# Editing a minibinder against a nuclear transport factor 2 family protein

The binder covers a surface of β-strands and neighbouring loops on a nuclear transport factor 2 family protein from Curvibacter sp. RS43. Hydrophobic and aromatic side chains share this surface with acidic and basic ones, and the 76-residue binder lays two helices against it.

Target sequence: MSLSSRAAWIQASAADEGSTARTRQALAHYFGQVEARAPGAVMAALFTEDLVFDIPSPSVAIPWSGSLRTREQLADFIDSYRAGVVPLRFELKQFIVEGSHAIVLGELTLWLRETRHYLHAEFASHYTLRDDLISQLKIYERTRALGTAEQTALNLPDDPEALSLTVGGRY

Starting binder: MSELSPEAKRRLEKLFALMGTMISYLFDEFEEDMKKAIEEGGSKEEMKKIVKKFREEMSWALEDLVKGTERIIEND

Folding the sequences together gives this model.
């Protein structure tokens, strides 16, 4: 067996591991931008131009269902969402990556500006990547009111917008 | 005709693990939502909304599993 044949075999194996590693890295960057509250246009640029963003059923935080199919639609949704919903905690519970696919289970603590209360959200999402960008995302989300005991245990302020105005910083 | 290749079999195993996790999550959340609604004396309309949400979400997840399975078989 020649050295070039062995090197080709090693490169093929590295490419298979590389696909999973690239998916993991792209999603780590995506979640970093979520946590940083990047603008809708910045977030949408992490998706392919022919993206499909699916919400199979509505929730309190996302009161619609259907699909978004352009970066412009996705950016508009993200900006609109942030106008009404303030995500305060974001926790990944499970992260499974296989090649260009991933399943993410996680939790959010959200503040609804209009009704002025906290929600607990649990989600499952299915990512499909192409060329290091997200080509498809399906989000299955459930929300419930956050109980007083949970709010205390998480050390959440009574009104995060009042604190933000007082401090003048990010929440 | 011929048997599925070993590579197609491995891809099916990974698909089943991936989508099995999603489907189990959806079922567990449906059960939890229904138990909570029953315990809190929720209305029949609230319970019907939970059932509707589950039907819609499971239909999407099932479609993904089916299409993924068919793609692996067809491309082998």
């Amino acid at each position: 067996m020649s050295l070039s044949s062995r090197a080709a075999w090693i490169q093929a194996s590295a490419a298979d591991e590389g696909s999973t590693a690239r998916t993991r890295q792209a999603l780590a960057h995506y979640f970093g931008q979520v946590e940083a509250r990047a603008p809708g246009a910045v977030m949408a640029a992490l998706f392919t131009e022919d993206l499909v963003f699916d919400i199979p059923s509505p929730s309190v935080a996302i009161p619609w269902s259907g699909s978004l199919r352009t970066r412009e639609q996705l950016a508009d949704f993200i900006d609109s969402y942030r106008a009404g919903v303030v995500p305060l905690r974001f926790e990944l519970k499970q992260f499974i990556v296989e090649g260009s696919h991933a399943i993410v289970l996680g939790e959010l603590t959200l503040w609804l500006r209009e009704t002025r209360h906290y929600l607990h959200a649990e989600f499952a999402s299915h990512y499909t990547l192409r060329d290091d960008l997200i080509s498809q995302l399906k989000i299955y989300e459930r929300t419930r009111a956050l109980g007083t005991a949970e709010q205390t245990a998480l050390n959440l302020p009574d009104d995060p917008e009042a604190l933000s105005l007082t401090v003048g910083g990010r929440y | 005709m011929s048997e599925l290749s070993p590579e197609a079999k491995r891809r099916l195993e990974k698909l089943f693990a991936l989508m099995g996790t999603m489907i189990s999550y959806l079922f567990d959340e449906f059960e939890e939502d229904m138990k909570k609604a029953i315990e809190e004396g929720g209305s029949k309309e609230e319970m019907k909304k939970i059932v509707k949400k589950f039907r819609e979400e499971m239909s999407w997840a099932l479609e993904d599993l089916v299409k993924g399975t068919e793609r692996i078989i067809e491309n082998d």

Nothing here is measured: the structures are predictions, and every effect on binding is a computational judgement of the modelled interface. Each variant is made from the reference, the best design so far, and compared with it. All edits are in the binder.

## 1. L26I

Problem: How does L26I, in helix 1, affect predicted binding?

Solution: Predicted binding is reduced. Leu26 rests against the target's Tyr140, whereas the variant cannot be placed reliably on the target. Isoleucine is equally hydrophobic but branches nearer the backbone, which may fit the ring less well. The starting design remains the reference.

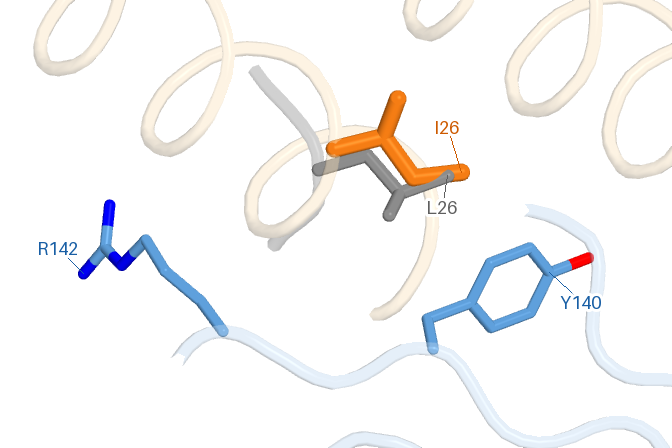
L26I near the target's Tyr140 and Arg142, with the old side chain gray, the new one orange and target residues blue. These views use one predicted model apiece and draw its polar contacts as dashes; the description keeps to bonds found in a majority of the models.

## 2. E29S, E57L, D64F

Problem: What follows from combining E29S in helix 1 with E57L and D64F in helix 2?

Solution: The variant is expected to be a weaker binder and is dropped. In the reference, Glu29 lies against the target's Arg142, Glu57 hydrogen-bonds to its Ser57, and Asp64 forms a salt bridge with its Lys138. Removing these acids may leave polar partners unsatisfied, but the variant's pose is uncertain and no single edit can be blamed.

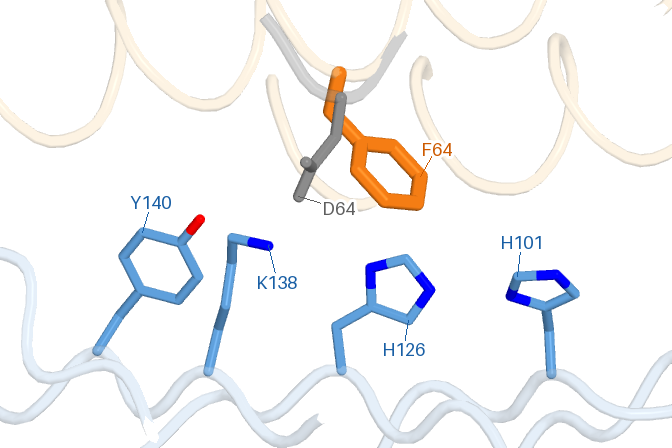
D64F with the target's His101, His126, Lys138 and Tyr140.

## 3. L18F, F30S, E57M

Problem: How does the binder fare with L18F and F30S in helix 1 and E57M in helix 2?

Solution: It is predicted to bind worse, so the reference stands. Leu18 nestles against the target's Ile96, His101 and Ile103, where phenylalanine could be too bulky. Methionine cannot reproduce Glu57's hydrogen bond to the target's Ser57, and Phe30 has no lasting target contact to lose. With no dependable pose, these effects cannot be separated.

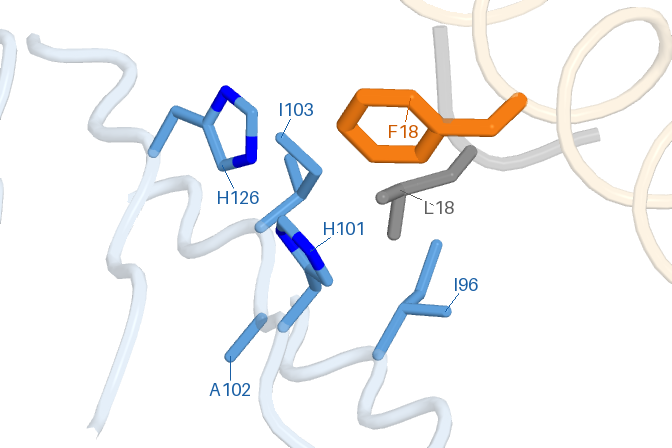
L18F among the target's Ile96, His101, Ile103 and His126.

## 4. M22R, D33E, E56K, D64E

Problem: What is the effect of M22R and D33E in helix 1 together with E56K and D64E in helix 2?

Solution: The set is computed to be unfavorable and is discarded. Met22 sits on the target's Ile103, Ala124, His126 and Tyr140, a largely nonpolar patch that plausibly resists arginine's charge. The longer acids could also disturb the salt bridges from Asp33 and Asp64 to the target's Arg142 and Lys138. Glu56 only grazes a target loop. The variant has no reliable placement, so the cause stays open.

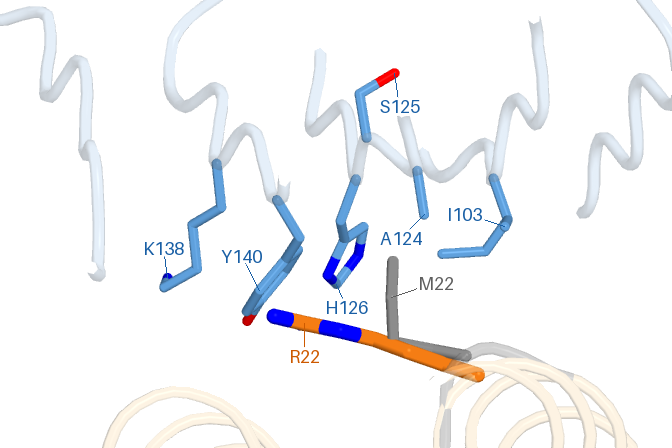
M22R beside the target's Ile103, Ala124, His126 and Tyr140.

## 5. A17N

Problem: Does A17N, in helix 1, change predicted binding?

Solution: Predicted binding is improved. Ala17 makes no persistent target contact, while the amide of Asn17 hydrogen-bonds to the target's Glu98, a likely source of the gain. Other contacts shift too: the binder's Lys14 loses its salt bridge to Glu98, and its Glu56 takes over from Glu57 in bonding to the target's Ser57. This variant becomes the reference.

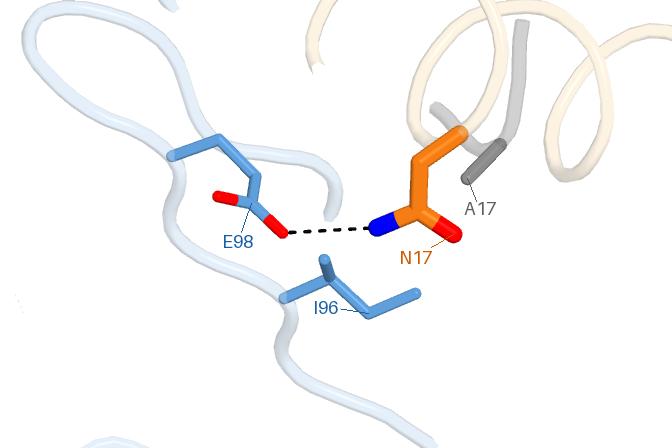
A17N near the target's Ile96 and Glu98.

## 6. L26I

Problem: With Asn17 in place, what does L26I do?

Solution: The variant is predicted to bind far worse and is not kept. Leu26 still leans on the target's Tyr140 in the reference, and isoleucine again leaves the pose unresolved. The repeat suggests that shape matters here beyond hydrophobicity.

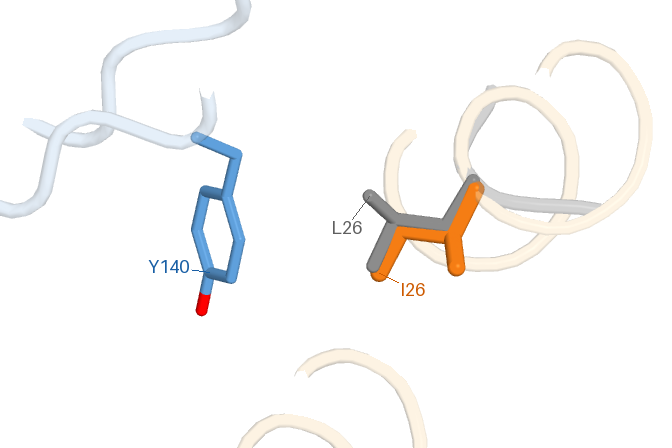
L26I next to the target's Tyr140.

## 7. E56M

Problem: What happens with E56M, in helix 2?

Solution: Predicted binding is sharply reduced, and the reference is retained. The binder's Glu56 now hydrogen-bonds to the target's Ser57, a role methionine is poorly equipped to fill. That loss may matter in this particular background, though the variant gives no trustworthy pose to check.

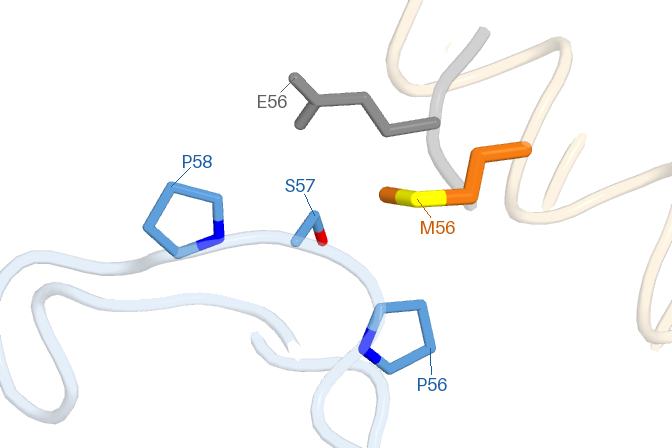
E56M by the target's Pro56, Ser57 and Pro58.

## 8. T21P

Problem: How does T21P, within helix 1, turn out?

Solution: The variant is expected to be a stronger binder and becomes the reference. Pro21 touches the target's Ile96, as Thr21 does, and the binder's Asn17 now also packs against the target's Glu98. Proline usually strains a helix, but here its nonpolar ring may suit isoleucine or subtly reposition the backbone. The contacts alone do not settle why.

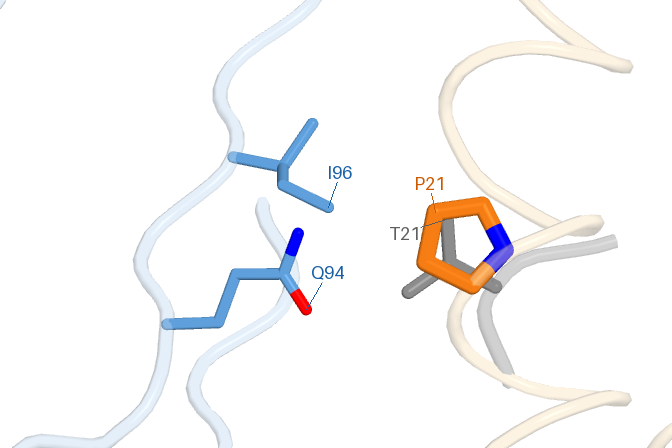
T21P near the target's Gln94 and Ile96.

## 9. F30E

Problem: What does F30E, in helix 1, do to the prediction?

Solution: Predicted binding is essentially unchanged, so the edit is not adopted. Phe30 merely brushes the target's Arg142, whereas Glu30 forms a salt bridge with it. The binder's Lys53 also gains a hydrogen bond to the backbone of the target's Ser57. However, the binder's Glu29 gives up the salt bridge it has formed with Arg142, so one acid may simply be replacing another.

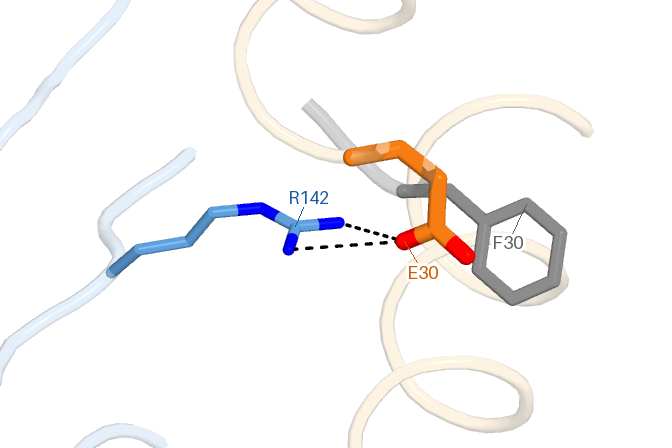
F30E beside the target's Arg142.

## 10. E29D

Problem: What comes of E29D, which shortens an acid in helix 1?

Solution: The edit is computed to be strongly unfavorable and is dropped. Glu29 packs against the target's Glu122 and Arg142, pairing with the arginine despite the like charge nearby. Aspartate keeps the charge but may lack the reach for this arrangement. Its own contacts are unknown because the pose is uncertain.

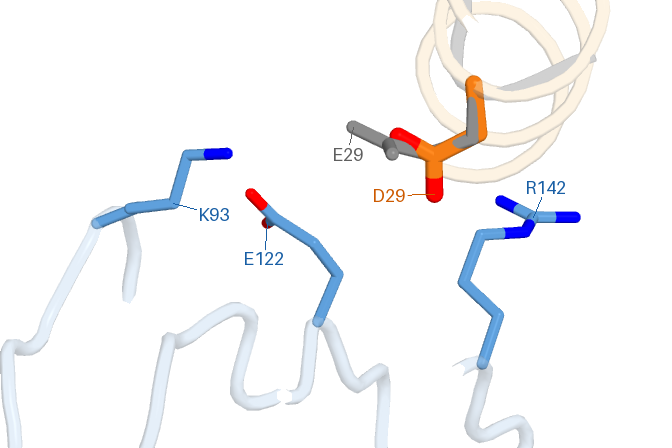
E29D with the target's Lys93, Glu122 and Arg142.

## 11. L18V, E29W, D64Q

Problem: How do L18V and E29W in helix 1 perform alongside D64Q in helix 2?

Solution: The variant is expected to be a much weaker binder, leaving the reference as it is. Valine offers less bulk than Leu18 to the target's His101, Ala102, Ile103 and His126. Tryptophan and glutamine cannot make the salt bridges that Glu29 and Asp64 form with the target's Arg142 and Lys138. Any of these could contribute, and no convincing pose emerges to distinguish them.

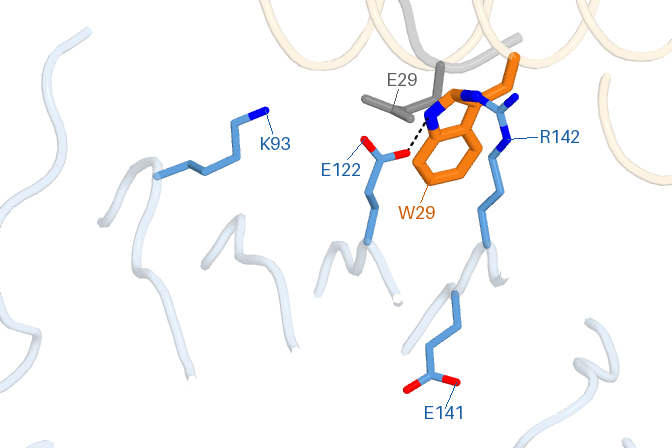
E29W near the target's Glu122, Glu141 and Arg142.

## 12. E13D, E57D, W60D

Problem: What results from E13D in helix 1 with E57D and W60D in helix 2?

Solution: The variant is predicted to bind better, and all three edits enter the reference. Trp60 covers the target's Asp54, Pro56, Lys138 and Tyr140. Asp60 still touches the last three, adding a salt bridge to Lys138 and a hydrogen bond to Tyr140, although it sits near the like-charged Asp54.

The binder's Asp57 gives up Glu57's salt bridge to the target's Arg142 but hydrogen-bonds to the target's Ser57, which the binder's Glu56 releases. Position 13 stays off the interface. Elsewhere, the binder's Ala61 backbone gains a hydrogen bond to Tyr140. Short acids appear to suit this polar region, but the credit belongs to the set.

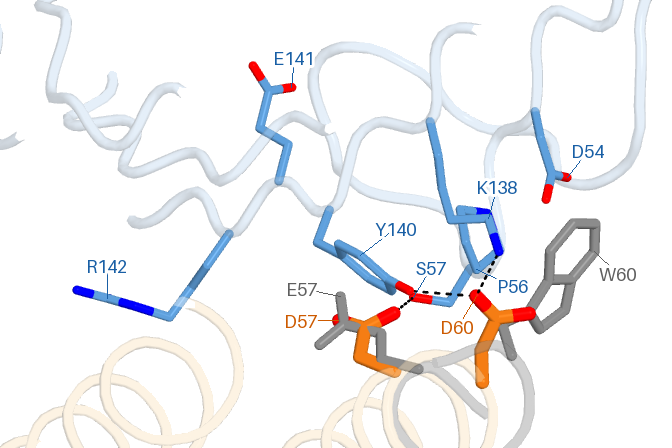
W60D and E57D with the target's Asp54, Ser57, Lys138, Tyr140 and Arg142.

## 13. M22E

Problem: What is the outcome of M22E, in helix 1?

Solution: Predicted binding is greatly reduced, and Met22 stays. It lies on the target's Ile103, Ala124 and Tyr140, while the glutamate variant finds no well-defined pose. Burying a carboxylate there without a positive partner is probably costly.

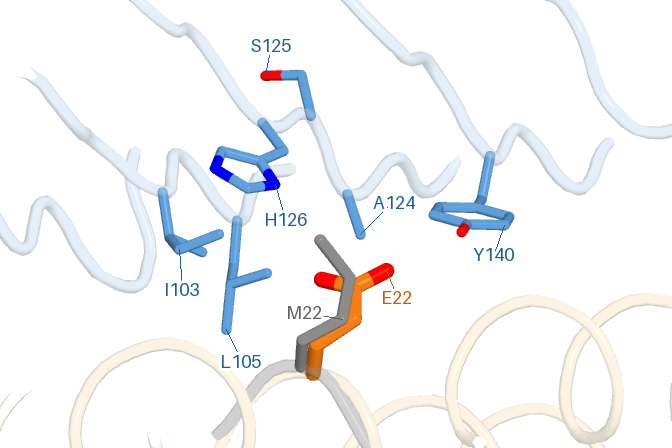
M22E by the target's Ile103, Ala124 and Tyr140.

## 14. M22V, I23L, E56M, E74D

Problem: How do M22V and I23L in helix 1 fare with E56M and E74D in helix 2?

Solution: The combination is computed to be favorable and becomes the reference. Val22 keeps Met22's contacts with the target's Ile103 and Tyr140 but not Ala124. The binder's Tyr25 gains hydrogen bonds to the target backbone at Glu122 and Tyr140 while leaving Leu105, perhaps because a smaller neighbour lets it settle differently. Positions 23 and 74 make no regular target contact.

The binder's Met56 packs against the target's Ser57, as Glu56 does, and also reaches Pro58. Unlike in variant 7, the binder's Asp57 already supplies the hydrogen bond to Ser57, which may explain why methionine is now tolerated. No edit's share of the gain is isolated.

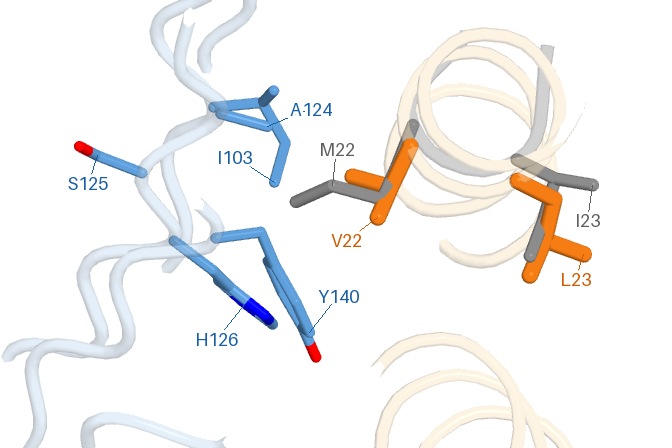
M22V and I23L near the target's Ile103, Ala124, His126 and Tyr140.

## 15. V22Y

Problem: What does V22Y, in helix 1, mean for predicted binding?

Solution: The variant is predicted to bind much worse and is set aside. Val22 fits against the target's Ile103 and Tyr140, but with tyrosine the binder has no credible placement. A site that accepts valine or flexible methionine may lack room for a rigid ring.

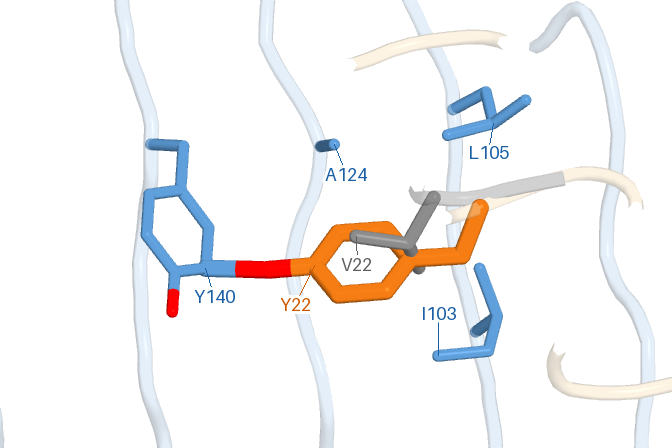
V22Y among the target's Ile103, Leu105, Ala124 and Tyr140.

## 16. V22D

Problem: How does V22D compare with the reference?

Solution: It is expected to be a far weaker binder, so Val22 remains. Aspartate is close to valine in size but brings charge to the nonpolar contact with the target's Ile103 and Tyr140, and the pose becomes unreliable. Together with the glutamate result, this suggests that the site rejects acids of either length.

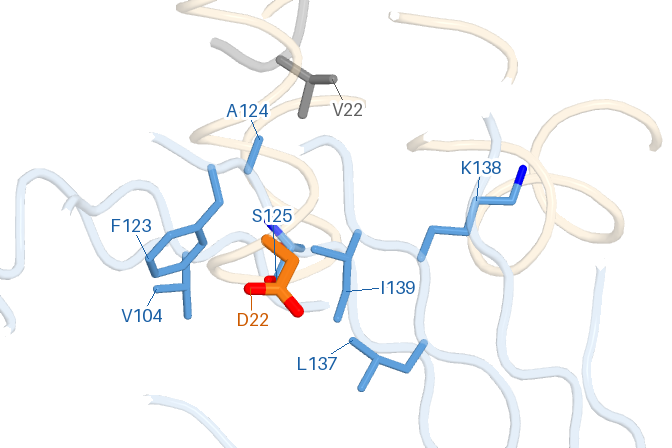
V22D with the target's Phe123, Ala124 and Lys138.

## 17. F30Y

Problem: What effect does F30Y, in helix 1, have?

Solution: Predicted binding stays about the same, and the reference keeps Phe30. Neither ring holds a steady contact with the target, so the added hydroxyl apparently has little to act on.

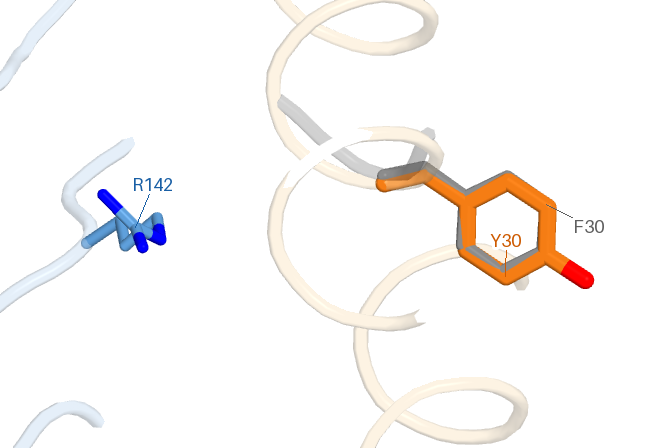
F30Y near the target's Arg142.

## What this target wants from a binder

The best design is variant 14, which carries E13D, A17N, T21P, M22V, I23L, E56M, E57D, W60D and E74D. It is predicted to bind far better than the start, with a confidently modelled interface.

Final binder: MSELSPEAKRRLDKLFNLMGPVLSYLFDEFEEDMKKAIEEGGSKEEMKKIVKKFRMDMSDALEDLVKGTERIIDND

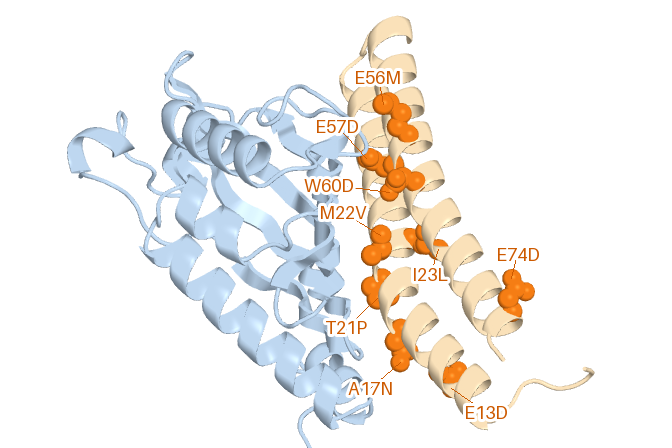
The final complex, with the target pale blue, the binder pale orange and side chains that differ from the start as orange spheres.

Along helix 1, the predictions favor closely fitted nonpolar side chains: Leu18 on the target's Ile103, Pro21 on its Ile96, Val22 on Ile103 and Tyr140, and Leu26 on Tyr140. The binder's Tyr25, never edited, adds aromatic packing and hydrogen bonds to the target backbone.

Around this core, they favor polar partners. The binder's Asn17 bonds to the target's Glu98, its Glu29 and Asp33 face Arg142, and its Asp60 and Asp64 pair with Lys138. The binder's Lys53 and Asp57 hydrogen-bond to the target's Ser57, with Met56 packed alongside. Several of these residues are unedited or changed only in groups, so their individual worth is uncertain.

The predictions argue against charge or a large ring at binder position 22, isoleucine at 26, a shortened acid at 29, and methionine at 56 while that position supplies the hydrogen bond to the target's Ser57. Position 30 tolerates both glutamate and tyrosine, with no computed gain from either.